# Mutations in an antibody Fv modelled against cytidine deaminase

The Fv covered a surface of cytidine deaminase (Terrabacteria group) formed by the N-terminal helix, a turn leading into a short strand, and the end of a second helix with the loop that follows it. All structures and binding outcomes described here were predicted in silico, not measured.

Target sequence, possibly a single domain: MDNIWNDLYNAAKRVQNGREISPFIEAGGVSAALLTKSGNIYVGVCIDTACSLGMCAERNAIANMITNGESKIDKLVALMPNGKTGMPCGACRELMMQLDKESGEIEILLDIESQKTVRLKELVPEWWGNERFE

Starting Fv: VH: QVQLQESGPGLVKPSETLSLTCAVSGYSISSFFKLGWIRQPPGKGLEWIGSINLQGITSYNPSLKSRVTISVDTSKNQFSLKLSSVTAADTAVYYCAGPLQGGVHDENWGQGTLVTVSS VL: QSVLTQPPSVSAAPGQKVTISCSGSSSSSSRMVVSWYQQLPGTAPKRLIYDDSTRLSGIPDRFSGSKSGTSATLGITGLQTGDEADYYCGTFDTSLGWVFGGGTKLEIK

The two are predicted to dock like this:
């Protein structure tokens, strides 16, 4: 299983297809793949809209996961249109932190070549919600 | 109703390739989230062999990885297991199962088929 | 290199309660997500519980799952003769893939 980061990267890449949906909506330029603690992969793409109705790729992947009865993330990859990895936005970080008391241990891919990662807790220092899990 | 059924030779000679097929009815295999193979030597516990998901990503038990291939034939609504270079230790009941996913979905297992490795 | 350890057997009388333990390695067991399976004699396994404690549809609430420290537990109350089976825990490991415990035989006496 040492290639799990490659599997996630490729899963995100396969759904990445930046396109115009309508004059109001572009989608698919940013993609994400997550691995659950049960070993399942869920993917999502960004939706960019007029009037700020959009949804990040990570949140779409999380919605897919939750719809399918899971809530515990182990690993996450997000891909920018240029093929490089990106960090989740603040809204995506907050959603992940609220999902599970161990979400701070989620590994997020910094770079596919080196497979360097960062833990979500390092991206959300002094998170406001820690005491609510206690 | 979804049904999975294993088929293949019940007897395989040592050093040959064990080849099994799982036929799926009542559901399109191209829509299954993840499909897998599990085996159980007689009188012993369950051992995961491997799986394949919607993205075509395979995952194999490391102890078997060099000898295992799982593949899908969507036109026949079937998926398969090949295990090469078998020995007596590969004698087991072989199960196919799917969808292997989080708990909102029923997980269906085949009845199992015994494969004996003997000369 | 056993990843999940279960007792080989447990026994109890009809109507009683039994627990079956499943222990992983101490460094990873608190972050593991555990499923439980029942295998009735001569049949394929059936998943009872996923995500440590969530029952699948149709599974009676006398089956329960929990996790404490480094150990997961399947509890069965109101034991019936039809509960006599082998019970397995399972989890995903990023290095090994899906792993099952060795199984626990439940005898109803």

Residues are numbered sequentially along each chain, not by an antibody scheme. In the starting model, heavy F33 and K34 met target G39, N40 and Y42, while CDR-H2 reached target D7 and R14 and CDR-H3 gathered around target N68. The light chain covered target K37 to G39 and formed salt bridges with target K72. Each mutant was built from, and compared with, the best design at that point, termed the incumbent.

## Heavy S59Y

Following heavy S59Y, the complex showed essentially unchanged predicted binding. The serine, in CDR-H2, had made no stable contact, whereas the longer tyrosine formed a hydrogen bond with target D7 on the N-terminal helix. A bond to a surface carboxylate competes with water, which may have limited its value in this setting. The starting design remained the incumbent.

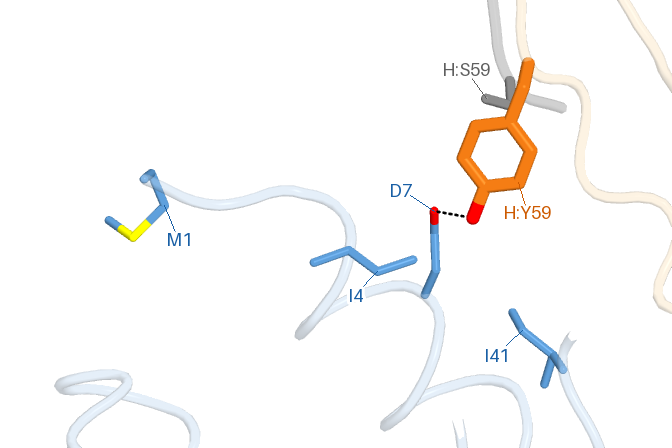
Heavy S59Y with target M1, I4, D7 and I41, showing the old side chain in gray, the new one in orange and target residues in blue. Throughout, dashed lines are the polar contacts of just the one model drawn; some don't hold up in repeat predictions, and the text doesn't count them.

## Light V33Y

With light V33Y in place, predicted binding fell sharply. The CDR-L1 valine had rested against target K37. The mutant could not be placed reliably on the target, so its contacts were unknown, although a plausible inference is that the ring was too large for the space. The mutation was discarded.

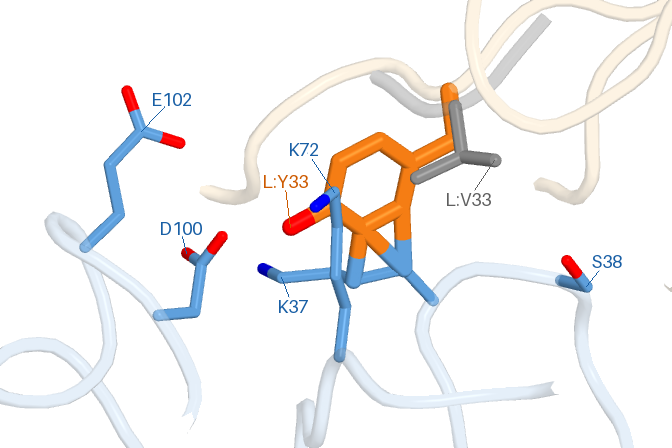
Light V33Y with target K37, S38, K72, D100 and E102.

## Heavy Q55L/S59Y

Heavy Q55L/S59Y pushed predicted binding in neither direction. Heavy position 55, in CDR-H2, kept its hydrogen bond to target R14, which came from the binder's backbone and did not require glutamine. Heavy Y59 now lay against target I4 instead of bonding to target D7. The pair was not carried forward.

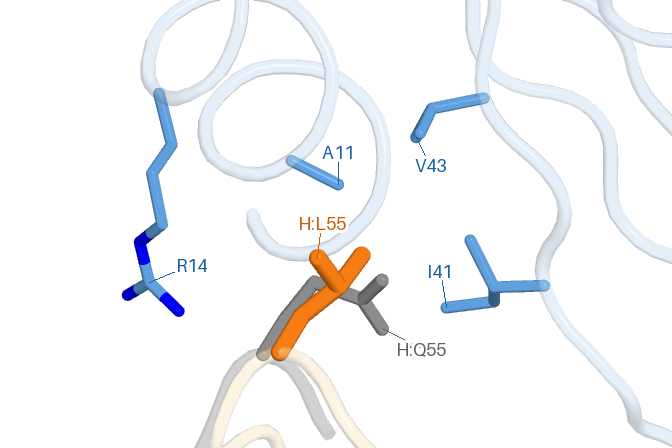
Heavy Q55L with target A11, R14, I41 and V43.

## Heavy N53L/G102R/G103T

Heavy N53L/G102R/G103T left modelled binding much as it was. In CDR-H2, leucine packed against target I41, which asparagine had only grazed. In CDR-H3, arginine and threonine made only marginal contact around target N68, as the glycines had.

Elsewhere, heavy V104 gained packing with target E70 and light F92 with target L35, but hydrogen bonds were lost from heavy K34 to the target G39 backbone and from heavy H105 to target N68. These changes may have offset one another, and the incumbent stood.

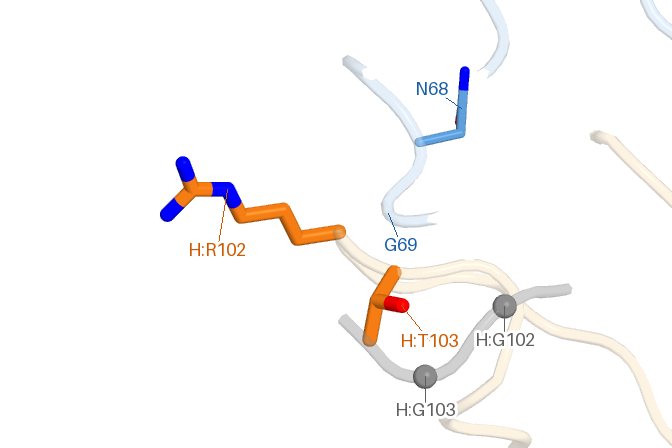
Heavy G102R/G103T with target N68 and G69, the old binder superimposed on the new pose.

## Heavy Q55L/P99L

There was reason to expect that heavy Q55L/P99L made binding stronger. Heavy L55 kept the backbone bond to target R14 and added packing against target V43, a suitable nonpolar partner for leucine. Heavy position 99, in CDR-H3, had no stable contact as either proline or leucine.

Contacts further along that loop nevertheless changed. The heavy G102 backbone bonded to target N68, heavy V104 met target E70, and heavy H105 moved its hydrogen bond from target N68 to the target G69 backbone. Light D51 and D52 lost their salt bridges to target K72. Removing the proline may have let the loop settle differently, but neither mutation was tested alone. This mutant became the incumbent.

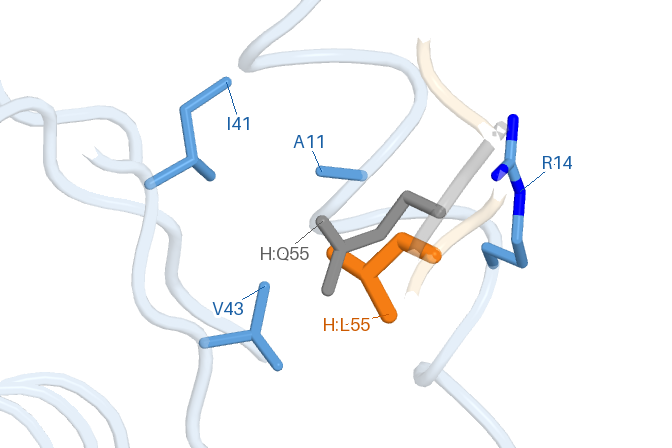
Heavy Q55L with target A11, R14, I41 and V43.

## Light D51E

For light D51E, the computed verdict was a gain. Like the aspartate, this CDR-L2 glutamate lay against target K72, although it also brought its negative charge near target E70. Light M32 gained packing with target K37 and D74, while heavy K34 lost its bond to the target G39 backbone. The extra methylene may have allowed the light chain to seat better, outweighing any repulsion. The mutation was carried forward.

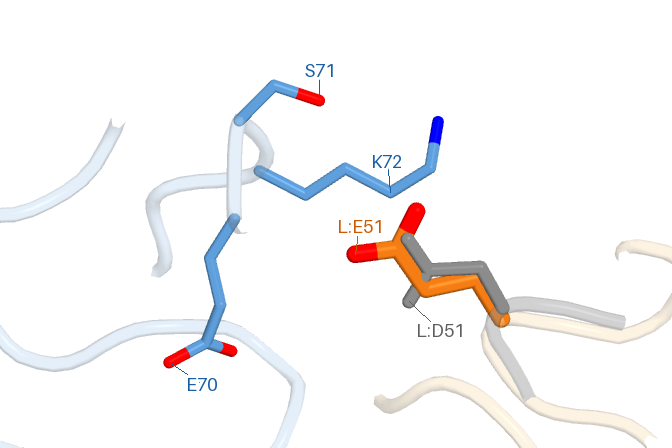
Light D51E with target E70, S71 and K72.

## Light R31Y

Following light R31Y, the complex showed impaired predicted binding. The CDR-L1 arginine had formed salt bridges with target D74 and E107, despite the nearby positive charges of target K75 and R119. Tyrosine offered only packing against target E105. Heavy K34 regained its bond to the target G39 backbone, but the loss of charge pairing probably mattered more. The incumbent kept its arginine.

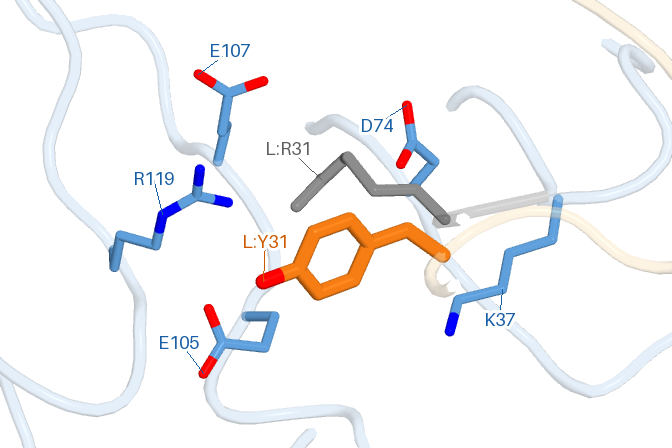
Light R31Y with target K37, D74, E105, E107 and R119.

## Heavy F33L/L54Y/D106S

With heavy F33L/L54Y/D106S in place, predicted binding rose. In CDR-H1, phenylalanine had lain against target N40 and Y42, whereas the smaller leucine contacted target N68. In CDR-H2, tyrosine replaced a leucine that had no stable contact and formed a hydrogen bond with the backbone of target I41, a strand residue. Heavy position 106, in CDR-H3, engaged the target neither before nor after.

Packing was gained between heavy I57 and target D7 and between light R31 and target E105, and heavy K34 bonded to the target G39 backbone again. Heavy L55 lost its packing with target V43, and heavy H105 lost its contacts with target G69 and E70. The tyrosine's bond was a plausible contributor, but this comparison could not separate the mutations. All three entered the incumbent.

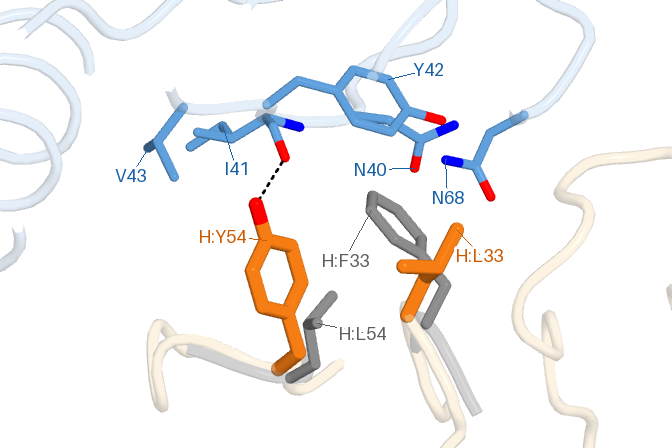
Heavy F33L/L54Y with target N40, I41, Y42, V43 and N68.

## Heavy Y54W with light S30E/E51L

Heavy Y54W with light S30E/E51L greatly weakened modelled binding. Tryptophan, lacking the tyrosine hydroxyl, exchanged the bond to the target I41 backbone for packing against target V43. In the incumbent, light E51 had lain against target E70 and K72 and formed hydrogen bonds with target S71 and the backbone of S71 and K72. Leucine retained only the packing with target K72. Light position 30, in CDR-L1, merely brushed target E102 as either residue.

Heavy L33 and V104 also lost contacts with target N68, and light Y50 lost its bond to the target G69 backbone, although heavy H105 regained packing with target E70. Trading hydrogen bonds for nonpolar bulk was a likely cause, but no single mutation could be blamed. None was kept.

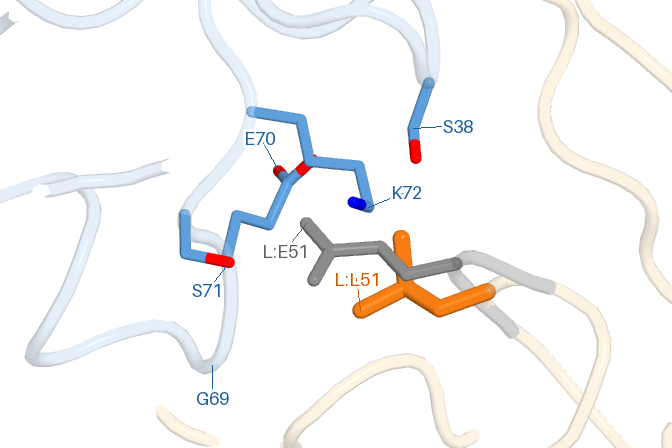
Light E51L with target S38, G69, E70, S71 and K72.

## Light T54K

Light T54K was expected to make binding neither stronger nor weaker. The CDR-L2 threonine had no stable contact, and lysine only just reached target S71, forming no salt bridge. The position appeared too peripheral for the added charge to matter, and the incumbent was unchanged.

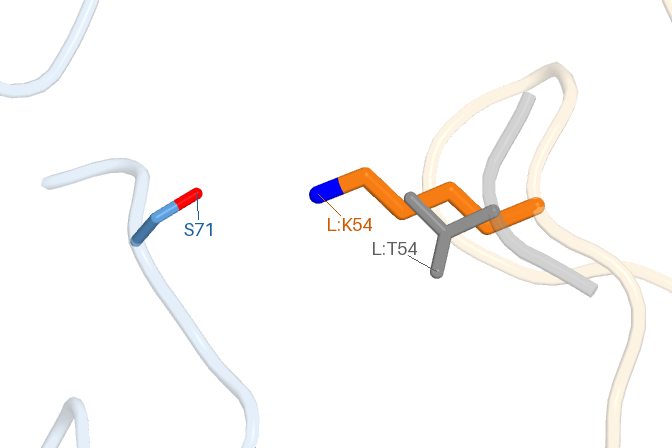
Light T54K with target S71.

## Heavy S59Y in a changed background

When heavy S59Y was made in the current incumbent, the computed verdict was a gain. Where serine had lacked a stable contact, tyrosine packed against target M1, I4 and D7 and also formed a hydrogen bond with D7. Heavy G103 gained a backbone-to-backbone bond with target T67, and heavy H105 bonded to the target N68 backbone and packed against target E70. Heavy V104 lost its backbone bond with target N68, and light R31 lost contacts with target K37 and E105.

In the earlier, neutral mutants, this tyrosine had supplied either a hydrogen bond or packing. The intervening mutations may have positioned it to supply both. This mutant became the incumbent.

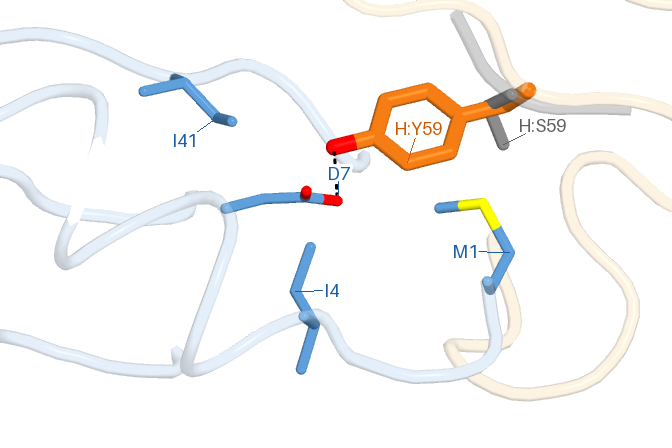
Heavy S59Y with target M1, I4, D7 and I41.

## Heavy L55W with light S30P/F92Y

Following heavy L55W with light S30P/F92Y, the complex showed severely impaired predicted binding. Tryptophan kept the leucine's backbone bond to target R14 and its packing with target I41, and added packing with target R14 and V43. Light S30 had bonded through its backbone to target K37 and lain against target E102 and E105. Proline, which restricts the backbone and has no amide hydrogen, kept only a glancing contact with target E102. In CDR-L3, light Y92 retained packing with target S38 and G39 but not target M1.

Light R31 recovered contacts with target K37 and E105, but heavy L33, Y54 and G103 lost theirs with target N68, I41 and T67, respectively. Added bulk or a constrained loop may have shifted the Fv, although the individual effects were unresolved. The mutant was discarded.

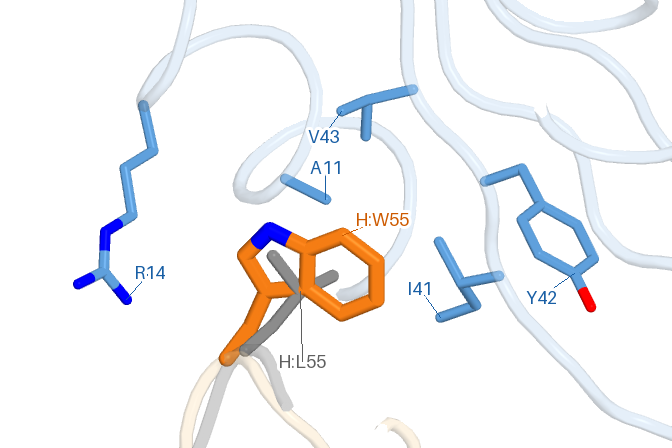
Heavy L55W with target A11, R14, I41, Y42 and V43.

## Heavy Y54A

With heavy Y54A in place, predicted binding fell. Truncation removed the hydrogen bond to the target I41 backbone and left no stable contact at this position. Heavy L33 and H105 also lost contacts with target N68, and heavy G103 lost its bond with target T67. This single mutation supported a contribution from the tyrosine itself, perhaps partly through steadying neighbouring loops. Tyrosine was retained.

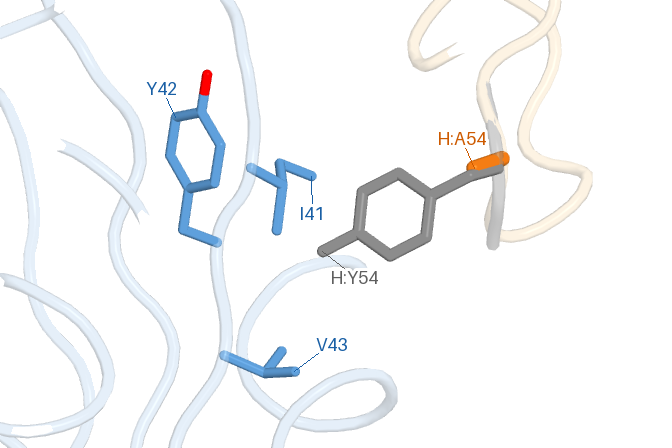
Heavy Y54A with target I41, Y42 and V43.

## Light G97S

Light G97S pushed predicted binding downward. The CDR-L3 glycine had grazed target M1, and serine made no stable contact. Light L96 gained packing with target I4, and the backbone bond to target K37 passed from light S30 to light R31, while heavy G103 and H105 lost their bonds to the backbone of target T67 and N68. The local contacts did not explain the decline, although glycine may have permitted a loop shape less accessible to serine. The mutation was not kept.

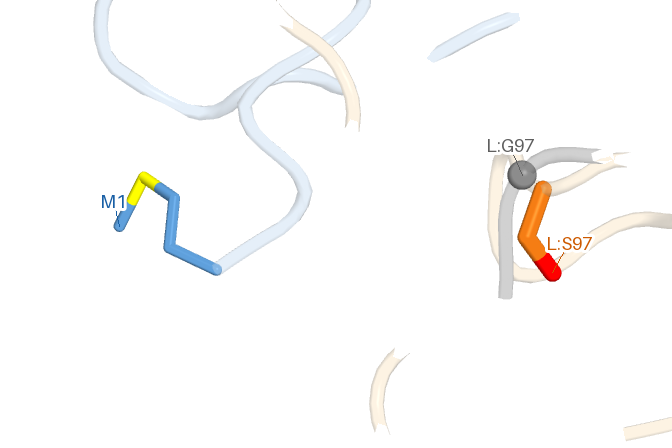
Light G97S with target M1.

## The final design and the target's preferences

The best design carried heavy F33L/L54Y/Q55L/S59Y/P99L/D106S and light D51E. It was predicted to bind far better than the starting Fv, and its interface was modelled with confidence.

Final Fv: VH: QVQLQESGPGLVKPSETLSLTCAVSGYSISSFLKLGWIRQPPGKGLEWIGSINYLGITYYNPSLKSRVTISVDTSKNQFSLKLSSVTAADTAVYYCAGLLQGGVHSENWGQGTLVTVSS VL: QSVLTQPPSVSAAPGQKVTISCSGSSSSSSRMVVSWYQQLPGTAPKRLIYEDSTRLSGIPDRFSGSKSGTSATLGITGLQTGDEADYYCGTFDTSLGWVFGGGTKLEIK

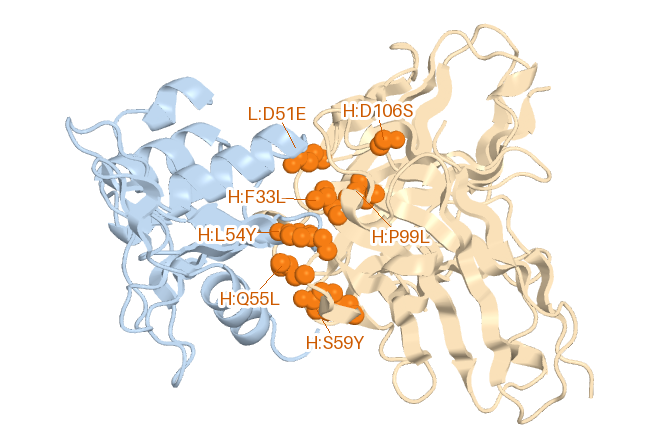
The final complex, with the target in pale blue, the binder in pale orange and side chains that differ from the start as orange spheres.

In the heavy chain, the predictions favored tyrosine at position 54, bonded to the target I41 backbone, and at position 59, where it helped only when it both packed against the target's N-terminal region and bonded to target D7. Leucines at heavy 33, 55 and 99 and serine at heavy 106 were favored only as parts of combinations. Heavy G102, G103 and H105 held target T67 and N68 through bonds involving backbone atoms, and a mutant that enlarged those glycines offered no advantage.

In the light chain, the predictions favored arginine at 31 facing target D74 and E107, a compact valine at 33 beside target K37, glutamate at 51 bonded to the loop at target S71 and K72, and glycine at 97. They argued against tyrosine at light 31 or 33, serine at light 97 and truncation of heavy 54. Tryptophan at heavy 54 or 55, leucine at light 51 and proline at light 30 were also suspect, although each was tested only in combination. Overall, the predictions favored added packing only where the principal polar contacts to the target could be kept or replaced.